# Mutating a minibinder against a DUF2218 protein

The target is a DUF2218 domain-containing protein from Caulobacteraceae.

Target sequence: MPETLARVPTQHAARYLQQLCKHWAHRFEVDFTPDHAVVALPEARLTLNAFPDALEILVQGESLDGVLRMRDVVQSHVDGFAFREAPLKFAWRRRQDNGAE

Starting binder sequence: GLEKYLSAEDVRELISLVKFFYKLDGFEMTEEIESILDKLEEDLERYAEEDGGLAKSVRDYTISTFKKYVPNEEEREYLINLAKILIEQIVASQ

Predicted structure:
């Protein structure tokens, strides 16, 4: 299953998570707590975890093209809410479990 | 948070971010919407400069403006919800 993830350094992860979830709750299925979220995007499942020093982002979907499109959507929105410190450092990478290249 | 104040610079940033997100989320920036946002910016800038720019008042005026001038329900509700979030974020970032 295609996926990509980032650990984004920031002191404001919980705030960005909550703002993003509130923004998207009117358009998508969103389930969130102050530090954890699952969002059903059109072409991917988004999982967010907020830590004191980072926002962890996981994007999973059935097609690589869909995952990459939704990755770009997520990055653009997080940078938008993080306007005072954007651009954030996303460093997207594949999750490597089973002999991935 | 909403008991804090927004400067004229914060107001310009708010409107800039509203325009950014509106386009990012696939809405067309028509002349009508842009004119509404430009007038809102002018009104809020004067408020911030003359009366201090209380964030609660900026929020309430912004919501009222969208309710009065944006007839399409989807666009109106999007703008209202976005502005609430952005005002909170600007205050939190002070």
């Amino acid at each position: 299953m295609p996926e990509t993830l980032a650990r984004v350094p920031t002191q404001h992860a919980a705030r960005y998570l909550q703002q993003l979830c509130k923004h998207w709750a009117h358009r998508f299925e969103v389930d969130f707590t102050p530090d954890h979220a699952v969002v059903a995007l059109p072409e991917a499942r988004l999982t967010l975890n907020a830590f004191p020093d980072a926002l962890e982002i996981l994007v999973q979907g059935e097609s690589l093209d869909g995952v990459l499109r939704m990755r770009d959507v997520v990055q653009s929105h997080v940078d938008g809410f993080a306007f005072r410190e954007a651009p954030l450092k996303f460093a997207w990478r594949r999750r490597q479990d089973n002999g991935a290249e | 948070g909403l008991e804090k104040y927004l400067s004229a610079e914060d107001v310009r940033e708010l409107i800039s971010l509203v325009k950014f997100f509106y386009k990012l989320d696939g809405f067309e920036m028509t002349e009508e919407i842009e004119s509404i946002l430009d007038k809102l910016e002018e009104d809020l800038e004067r408020y911030a400069e003359e009366d201090g720019g209380l964030a609660k008042s900026v929020r309430d005026y912004t919501i009222s403006t969208f309710k009065k001038y944006v007839p399409n329900e989807e666009e109106r509700e999007y703008l209202i919800n976005l502005a609430k979030i952005l005002i909170e974020q600007i205050v939190a970032s002070q």

All structures and binding outcomes here are computed predictions, with no affinity measurements behind them.

## Round 1: L24F and Q89E

The starting design is the first reference. Its L24, in helix 1, rests against target S76 and H77. Its Q89, in helix 4, lies against target R15 and F83 and hydrogen-bonds to R15 and the F81 backbone.

With L24F and Q89E, the design comes out far behind in the prediction. F24 keeps the leucine's partners and also reaches target V73. E89 forms a salt bridge with R15 and a hydrogen bond with target Q19, while binder E13 loses its salt bridge to target R84. The new contacts look reasonable, and this round cannot say which mutation carries the cost.

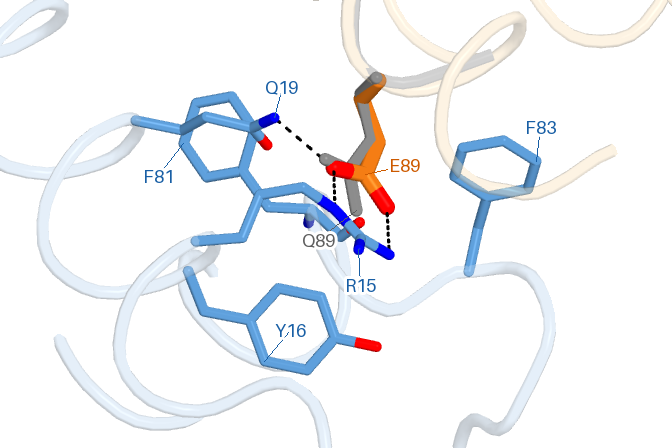
Q89E near target R15, Q19, F81 and F83, with the old side chain gray, the new one orange and target residues blue. Here and below, any dashes link polar atoms that lie close in one sampled model; the text goes by what most predictions agree on, which may be fewer bonds.

## Round 2: E13H and L24M

Binder E13, in helix 1, leans on target F83 and pairs with R84. It becomes histidine, while L24, beside target S76 and H77, becomes methionine.

The variant is inferior by the score. Both new side chains keep the old packing partners, but the mostly neutral histidine makes no salt bridge. That loss may matter, as may methionine's greater flexibility.

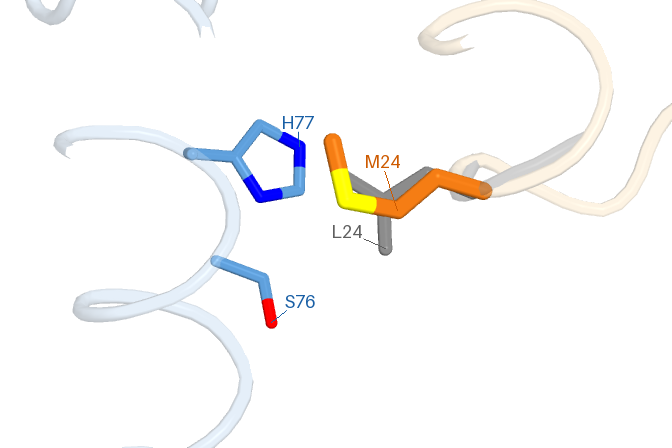
L24M beside target S76 and H77.

## Round 3: I85H

Binder I85, in helix 4, sits among target Q19, K22, H23 and F81. Histidine replaces it with a polar ring.

By the model, this design is far less likely to bind. H85 hydrogen-bonds to the Q19 backbone but no longer packs against H23. Binder N81 loses contact with target H26, and binder Q89 loses its hydrogen bond to target R15. The ring probably fits poorly enough to unsettle its neighbors along the helix.

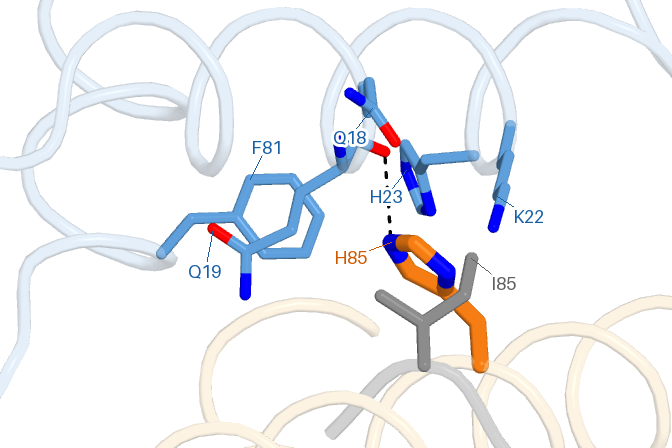
I85H among target Q19, K22, H23 and F81.

## Round 4: L24F and D25N

Binder D25, in helix 1, hydrogen-bonds to target H23 and H77 and forms a salt bridge with R27. D25N removes its charge, while L24F enlarges the neighbor touching target S76 and H77.

The prediction puts this pair far behind, and the binder has no reliable placement from which to read contacts. Asparagine cannot make the salt bridge, but L24F also featured in round 1, so either mutation could be responsible.

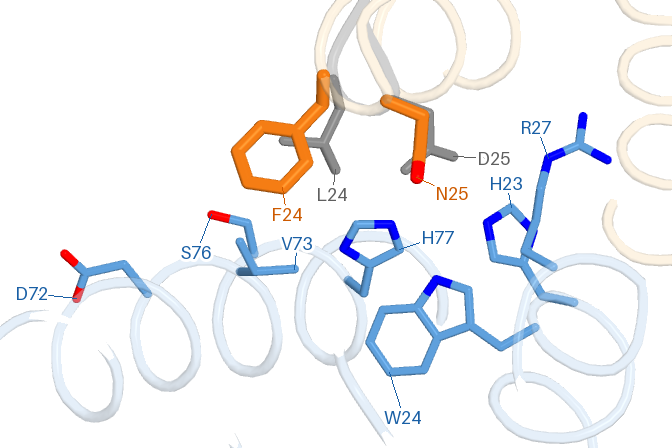
D25N and L24F near target H23, R27, S76 and H77.

## Round 5: L24H and I90F

Binder I90, in helix 4, lies against target F83. It becomes phenylalanine, and L24, next to target S76 and H77, becomes histidine.

The score rates the result as far inferior. F90 touches both F83 and R84 of the target, whereas H24 only grazes the leucine's partners. Weaker packing at 24 is a plausible cause, though the bulkier residue at 90 may contribute.

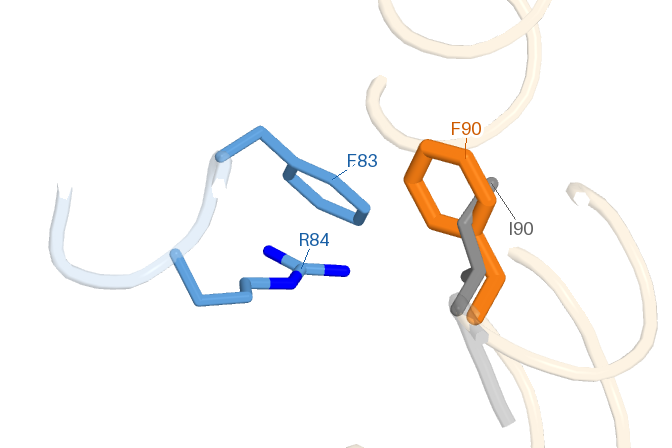
I90F beside target F83 and R84.

## Round 6: Y5E and E32N

Binder Y5 is in a loop and E32 is in helix 2. Neither has a lasting contact with the target.

Mutated to glutamate and asparagine, they leave the design about level in the prediction, and the reference stays. The new residues do not engage the target either, which probably explains why so little changes.

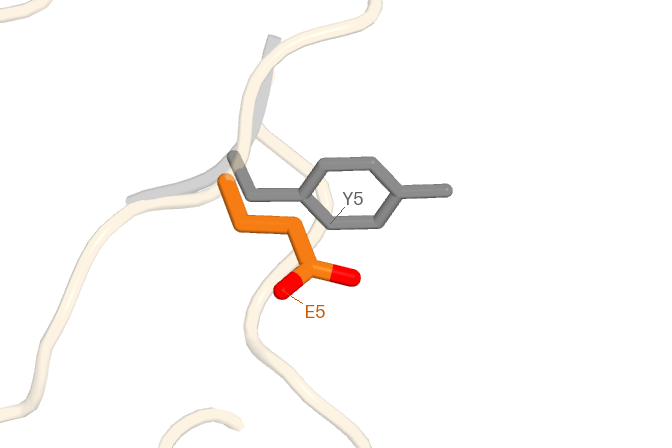
Y5E on the binder, with no target residue close enough to be drawn.

## Round 7: F21I

The ring of binder F21, in helix 1, lies across target H77, G80 and F81. Isoleucine keeps the position hydrophobic but is smaller and branched.

Binding becomes much less likely, by the model, which settles on no dependable arrangement of the complex. Glycine has no side chain, so G80 probably leaves a shallow surface that a flat ring covers better than isoleucine can.

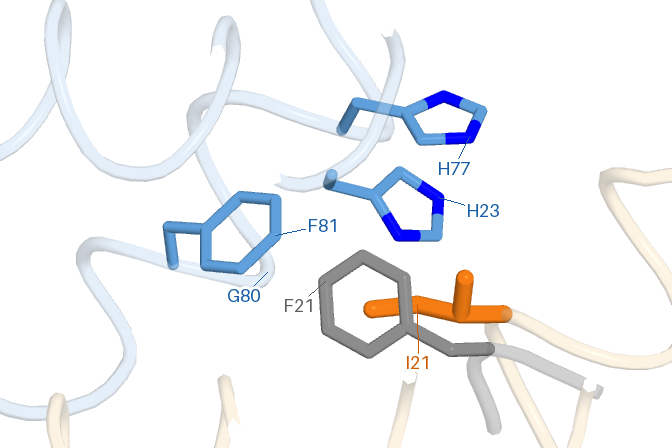
F21I near target H23, H77, G80 and F81.

## Round 8: F21L and I85W

Leucine replaces binder F21 over target H77, G80 and F81. Tryptophan replaces binder I85 among target Q19, K22, H23 and F81.

This design is far inferior by the score, and its position on the target is uncertain. Losing the ring at 21 and crowding the site at 85 are both credible explanations, and they cannot be separated here.

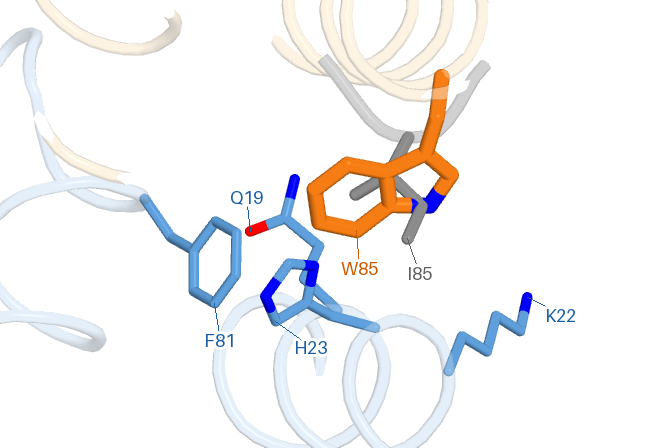
I85W near target Q19, K22, H23 and F81.

## Round 9: I85M

Binder I85, packed against target Q19, K22, H23 and F81, gives way to methionine, which is also nonpolar but longer and unbranched.

The mutant comes out behind in the prediction. M85 touches the same residues, yet the hydrogen bonds from binder N81 to target H26 and from binder Q89 to target R15 disappear. Hydrophobicity alone seems insufficient, and the side chain's shape may determine how helix 4 sits.

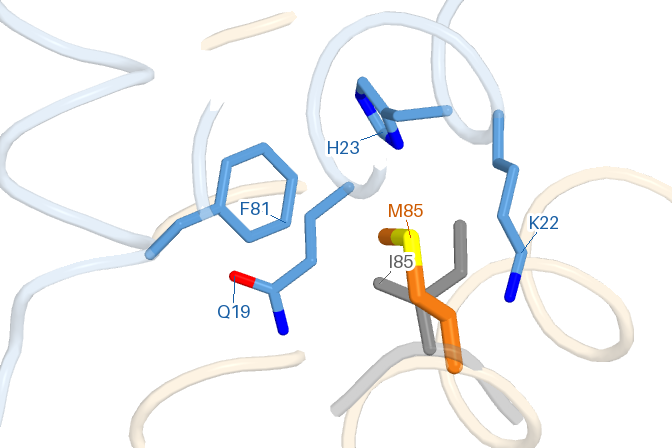
I85M among target Q19, K22, H23 and F81.

## Round 10: D25H

Histidine takes the place of binder D25, the acid linking target H23, R27 and H77.

The model finds binding far less likely and cannot place the binder with confidence. Because this mutation stands alone, it shows that position 25 is sensitive in its own right. A small carboxylate can probably accept hydrogen bonds from the histidines while pairing with the arginine, which a larger, mostly neutral ring cannot reproduce.

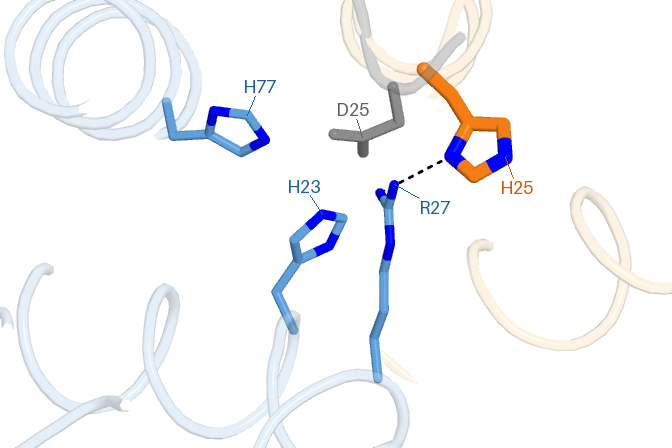
D25H near target H23, R27 and H77.

## Round 11: F21Y

Tyrosine adds a hydroxyl to the ring of binder F21, which covers target H77, G80 and F81.

By the score, the variant is far inferior. Y21 retains that packing and even hydrogen-bonds to the backbone of H77 and F81, while binder Q89 stops packing against target R15. The contacts do not readily explain so large a drop. Perhaps the hydroxyl is costly to bury or strains a close fit.

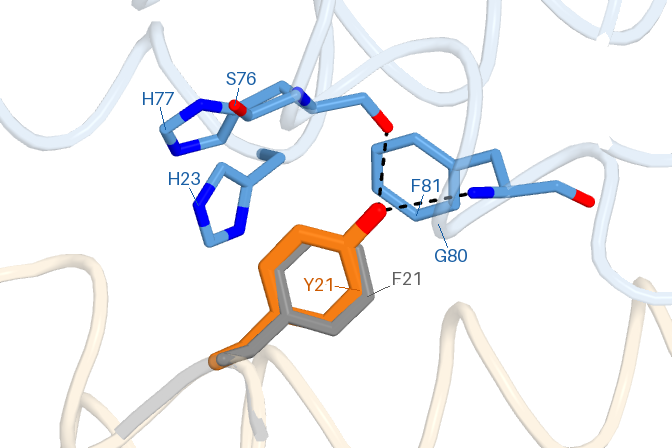
F21Y against target H77, G80 and F81.

## Round 12: F20M and F21A

In binder helix 1, F20 only brushes target S76 and G80, while F21 rests on H77, G80 and F81. They become methionine and alanine, respectively.

The design falls far behind in the prediction, with no trustworthy binding geometry. Removing the ring at 21 is the likelier cause, given rounds 7 and 11, although F20M is not tested alone.

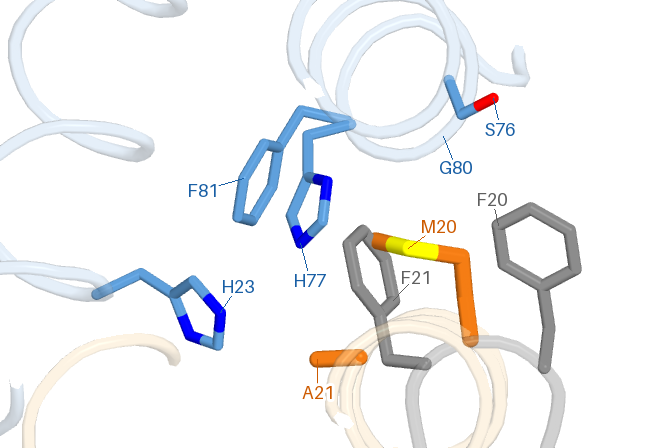
F21A and F20M near target S76, H77, G80 and F81.

## Round 13: I85A

Alanine trims binder I85, which contacts target Q19, K22, H23 and F81, to a methyl group.

This mutant is less likely to bind, by the model. A85 makes only a glancing contact with Q19, and binder Q89 and A92 lose side-chain contacts with target R15. Alanine is probably too small to fill the site and support the rest of helix 4.

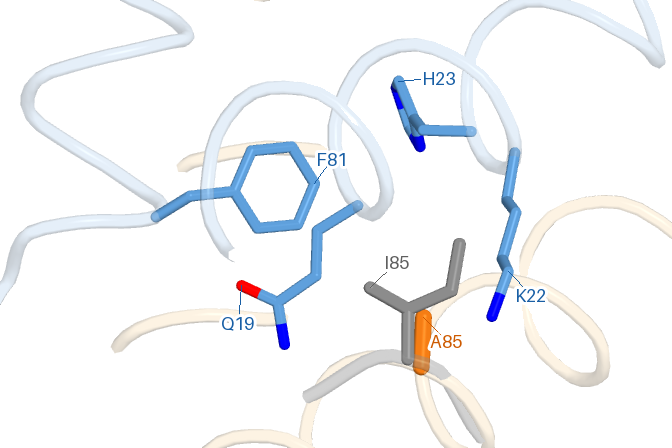
I85A near target Q19, K22, H23 and F81.

## Round 14: E13D and I85V

Both mutations shorten a binder side chain by one carbon. E13 touches target F83 and pairs with R84, and I85 sits among target Q19, K22, H23 and F81.

The pair is superior by the score and becomes the new reference. D13 keeps the packing and the salt bridge. V85 lets go of H23 but holds its other partners, and binder S93 gains a hydrogen bond to target R84. Valine may suit the site by being compact and branched near the backbone, like isoleucine, but neither mutation can be credited alone.

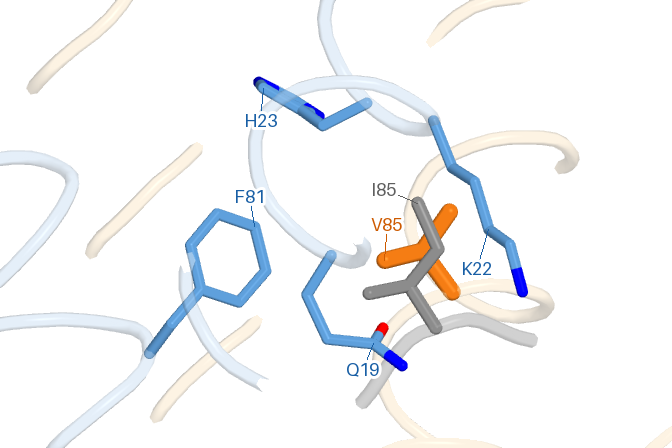
I85V near target Q19, K22, H23 and F81.

## Round 15: Q89E

In the reference carrying D13 and V85, binder Q89 lies against target R15 and Q19 and hydrogen-bonds to R15 and the F81 backbone. Glutamate has nearly the same shape but is negatively charged.

The mutant comes out ahead in the prediction and takes over as the reference. E89 forms a salt bridge with R15 and a hydrogen bond with Q19. Binder N81 and S93 add hydrogen bonds involving backbone atoms, with target H23 and R84 respectively, though binder D13 loses its salt bridge to R84.

Matching the charge of R15 probably drives the gain. This also points to L24F as the liability in round 1, with the caveat that the rest of the binder differs between the rounds.

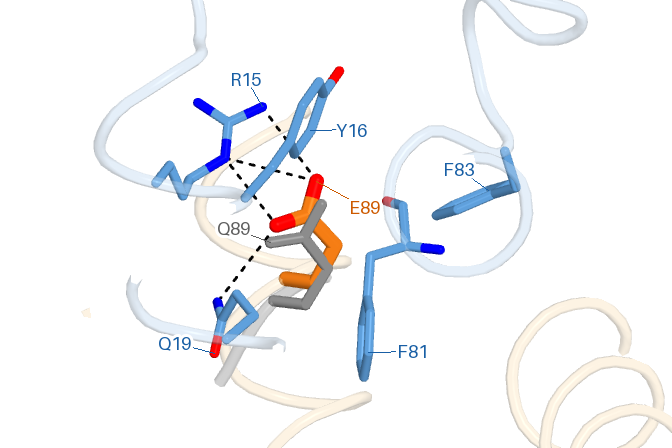
Q89E near target R15, Q19, F81 and F83.

## Round 16: N81T and L82D

In helix 4, binder N81 hydrogen-bonds to target H26 and the backbone of K22 and H23, while binder L82 scarcely reaches H23. They become threonine and aspartate.

By the model, binding is less likely than for the reference. D82 gains a hydrogen bond to H23, but T81 merely rests against H26. Threonine may be too short to replace the asparagine's hydrogen bonds, and putting a charge in place of leucine could carry its own cost.

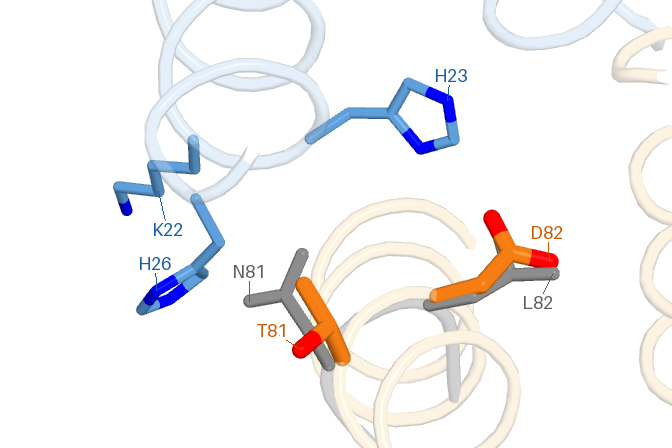
N81T and L82D near target K22, H23 and H26.

## Round 17: D25K and N81H

D25K reverses the charge of the binder residue engaging target H23, R27 and H77. N81H puts a ring in place of the amide bonded to target H26 and the K22 and H23 backbone.

The result is far inferior by the score, and no convincing complex emerges. Lysine would be expected to repel R27, in keeping with the other losses of the acid at 25, but N81H may share the responsibility.

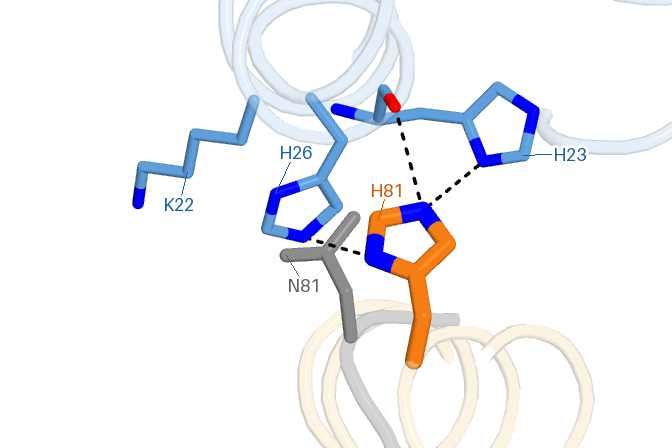
N81H near target K22, H23 and H26.

## The resulting design

The best design is the reference from round 15, carrying E13D, I85V and Q89E. It comes out far ahead of the start in the prediction, and its interface is modelled with confidence.

Final binder sequence: GLEKYLSAEDVRDLISLVKFFYKLDGFEMTEEIESILDKLEEDLERYAEEDGGLAKSVRDYTISTFKKYVPNEEEREYLINLAKVLIEEIVASQ

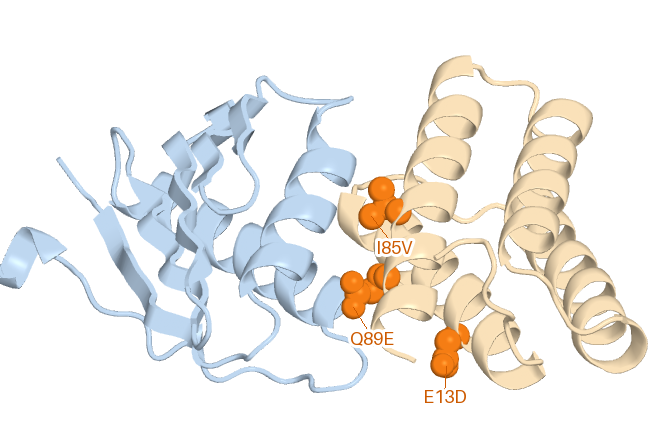
The final complex, with the target pale blue, the binder pale orange and side chains that differ from the start shown as orange spheres.

## What this target wants

On binder helix 1, the predictions favor phenylalanine at 21 over target H77, G80 and F81, and aspartate at 25 facing target H23, R27 and H77. Every design that changes either falls far behind, even with tyrosine at 21. Leucine at 24 and an acid at 13 also appear preferred, although those positions only change alongside others.

On helix 4, they favor a compact, branched hydrophobic residue at 85, valine in the best design, and glutamate at 89 opposite target R15. Asparagine at 81 seems worth keeping for its hydrogen bonds. In the final model, binder L17, L86 and I90 cover target F81 and F83, while binder D10 and E88 pair with target R84 and K22, respectively. Of these supporting positions, only 90 is varied.

The predictions argue against rings, long chains or alanine at 85, and against removing or reversing the charge at 25. They favor close-fitting nonpolar side chains bordered by acids that meet the target's basic residues, and an extra hydrogen bond does not appear to make up for disturbing that fit.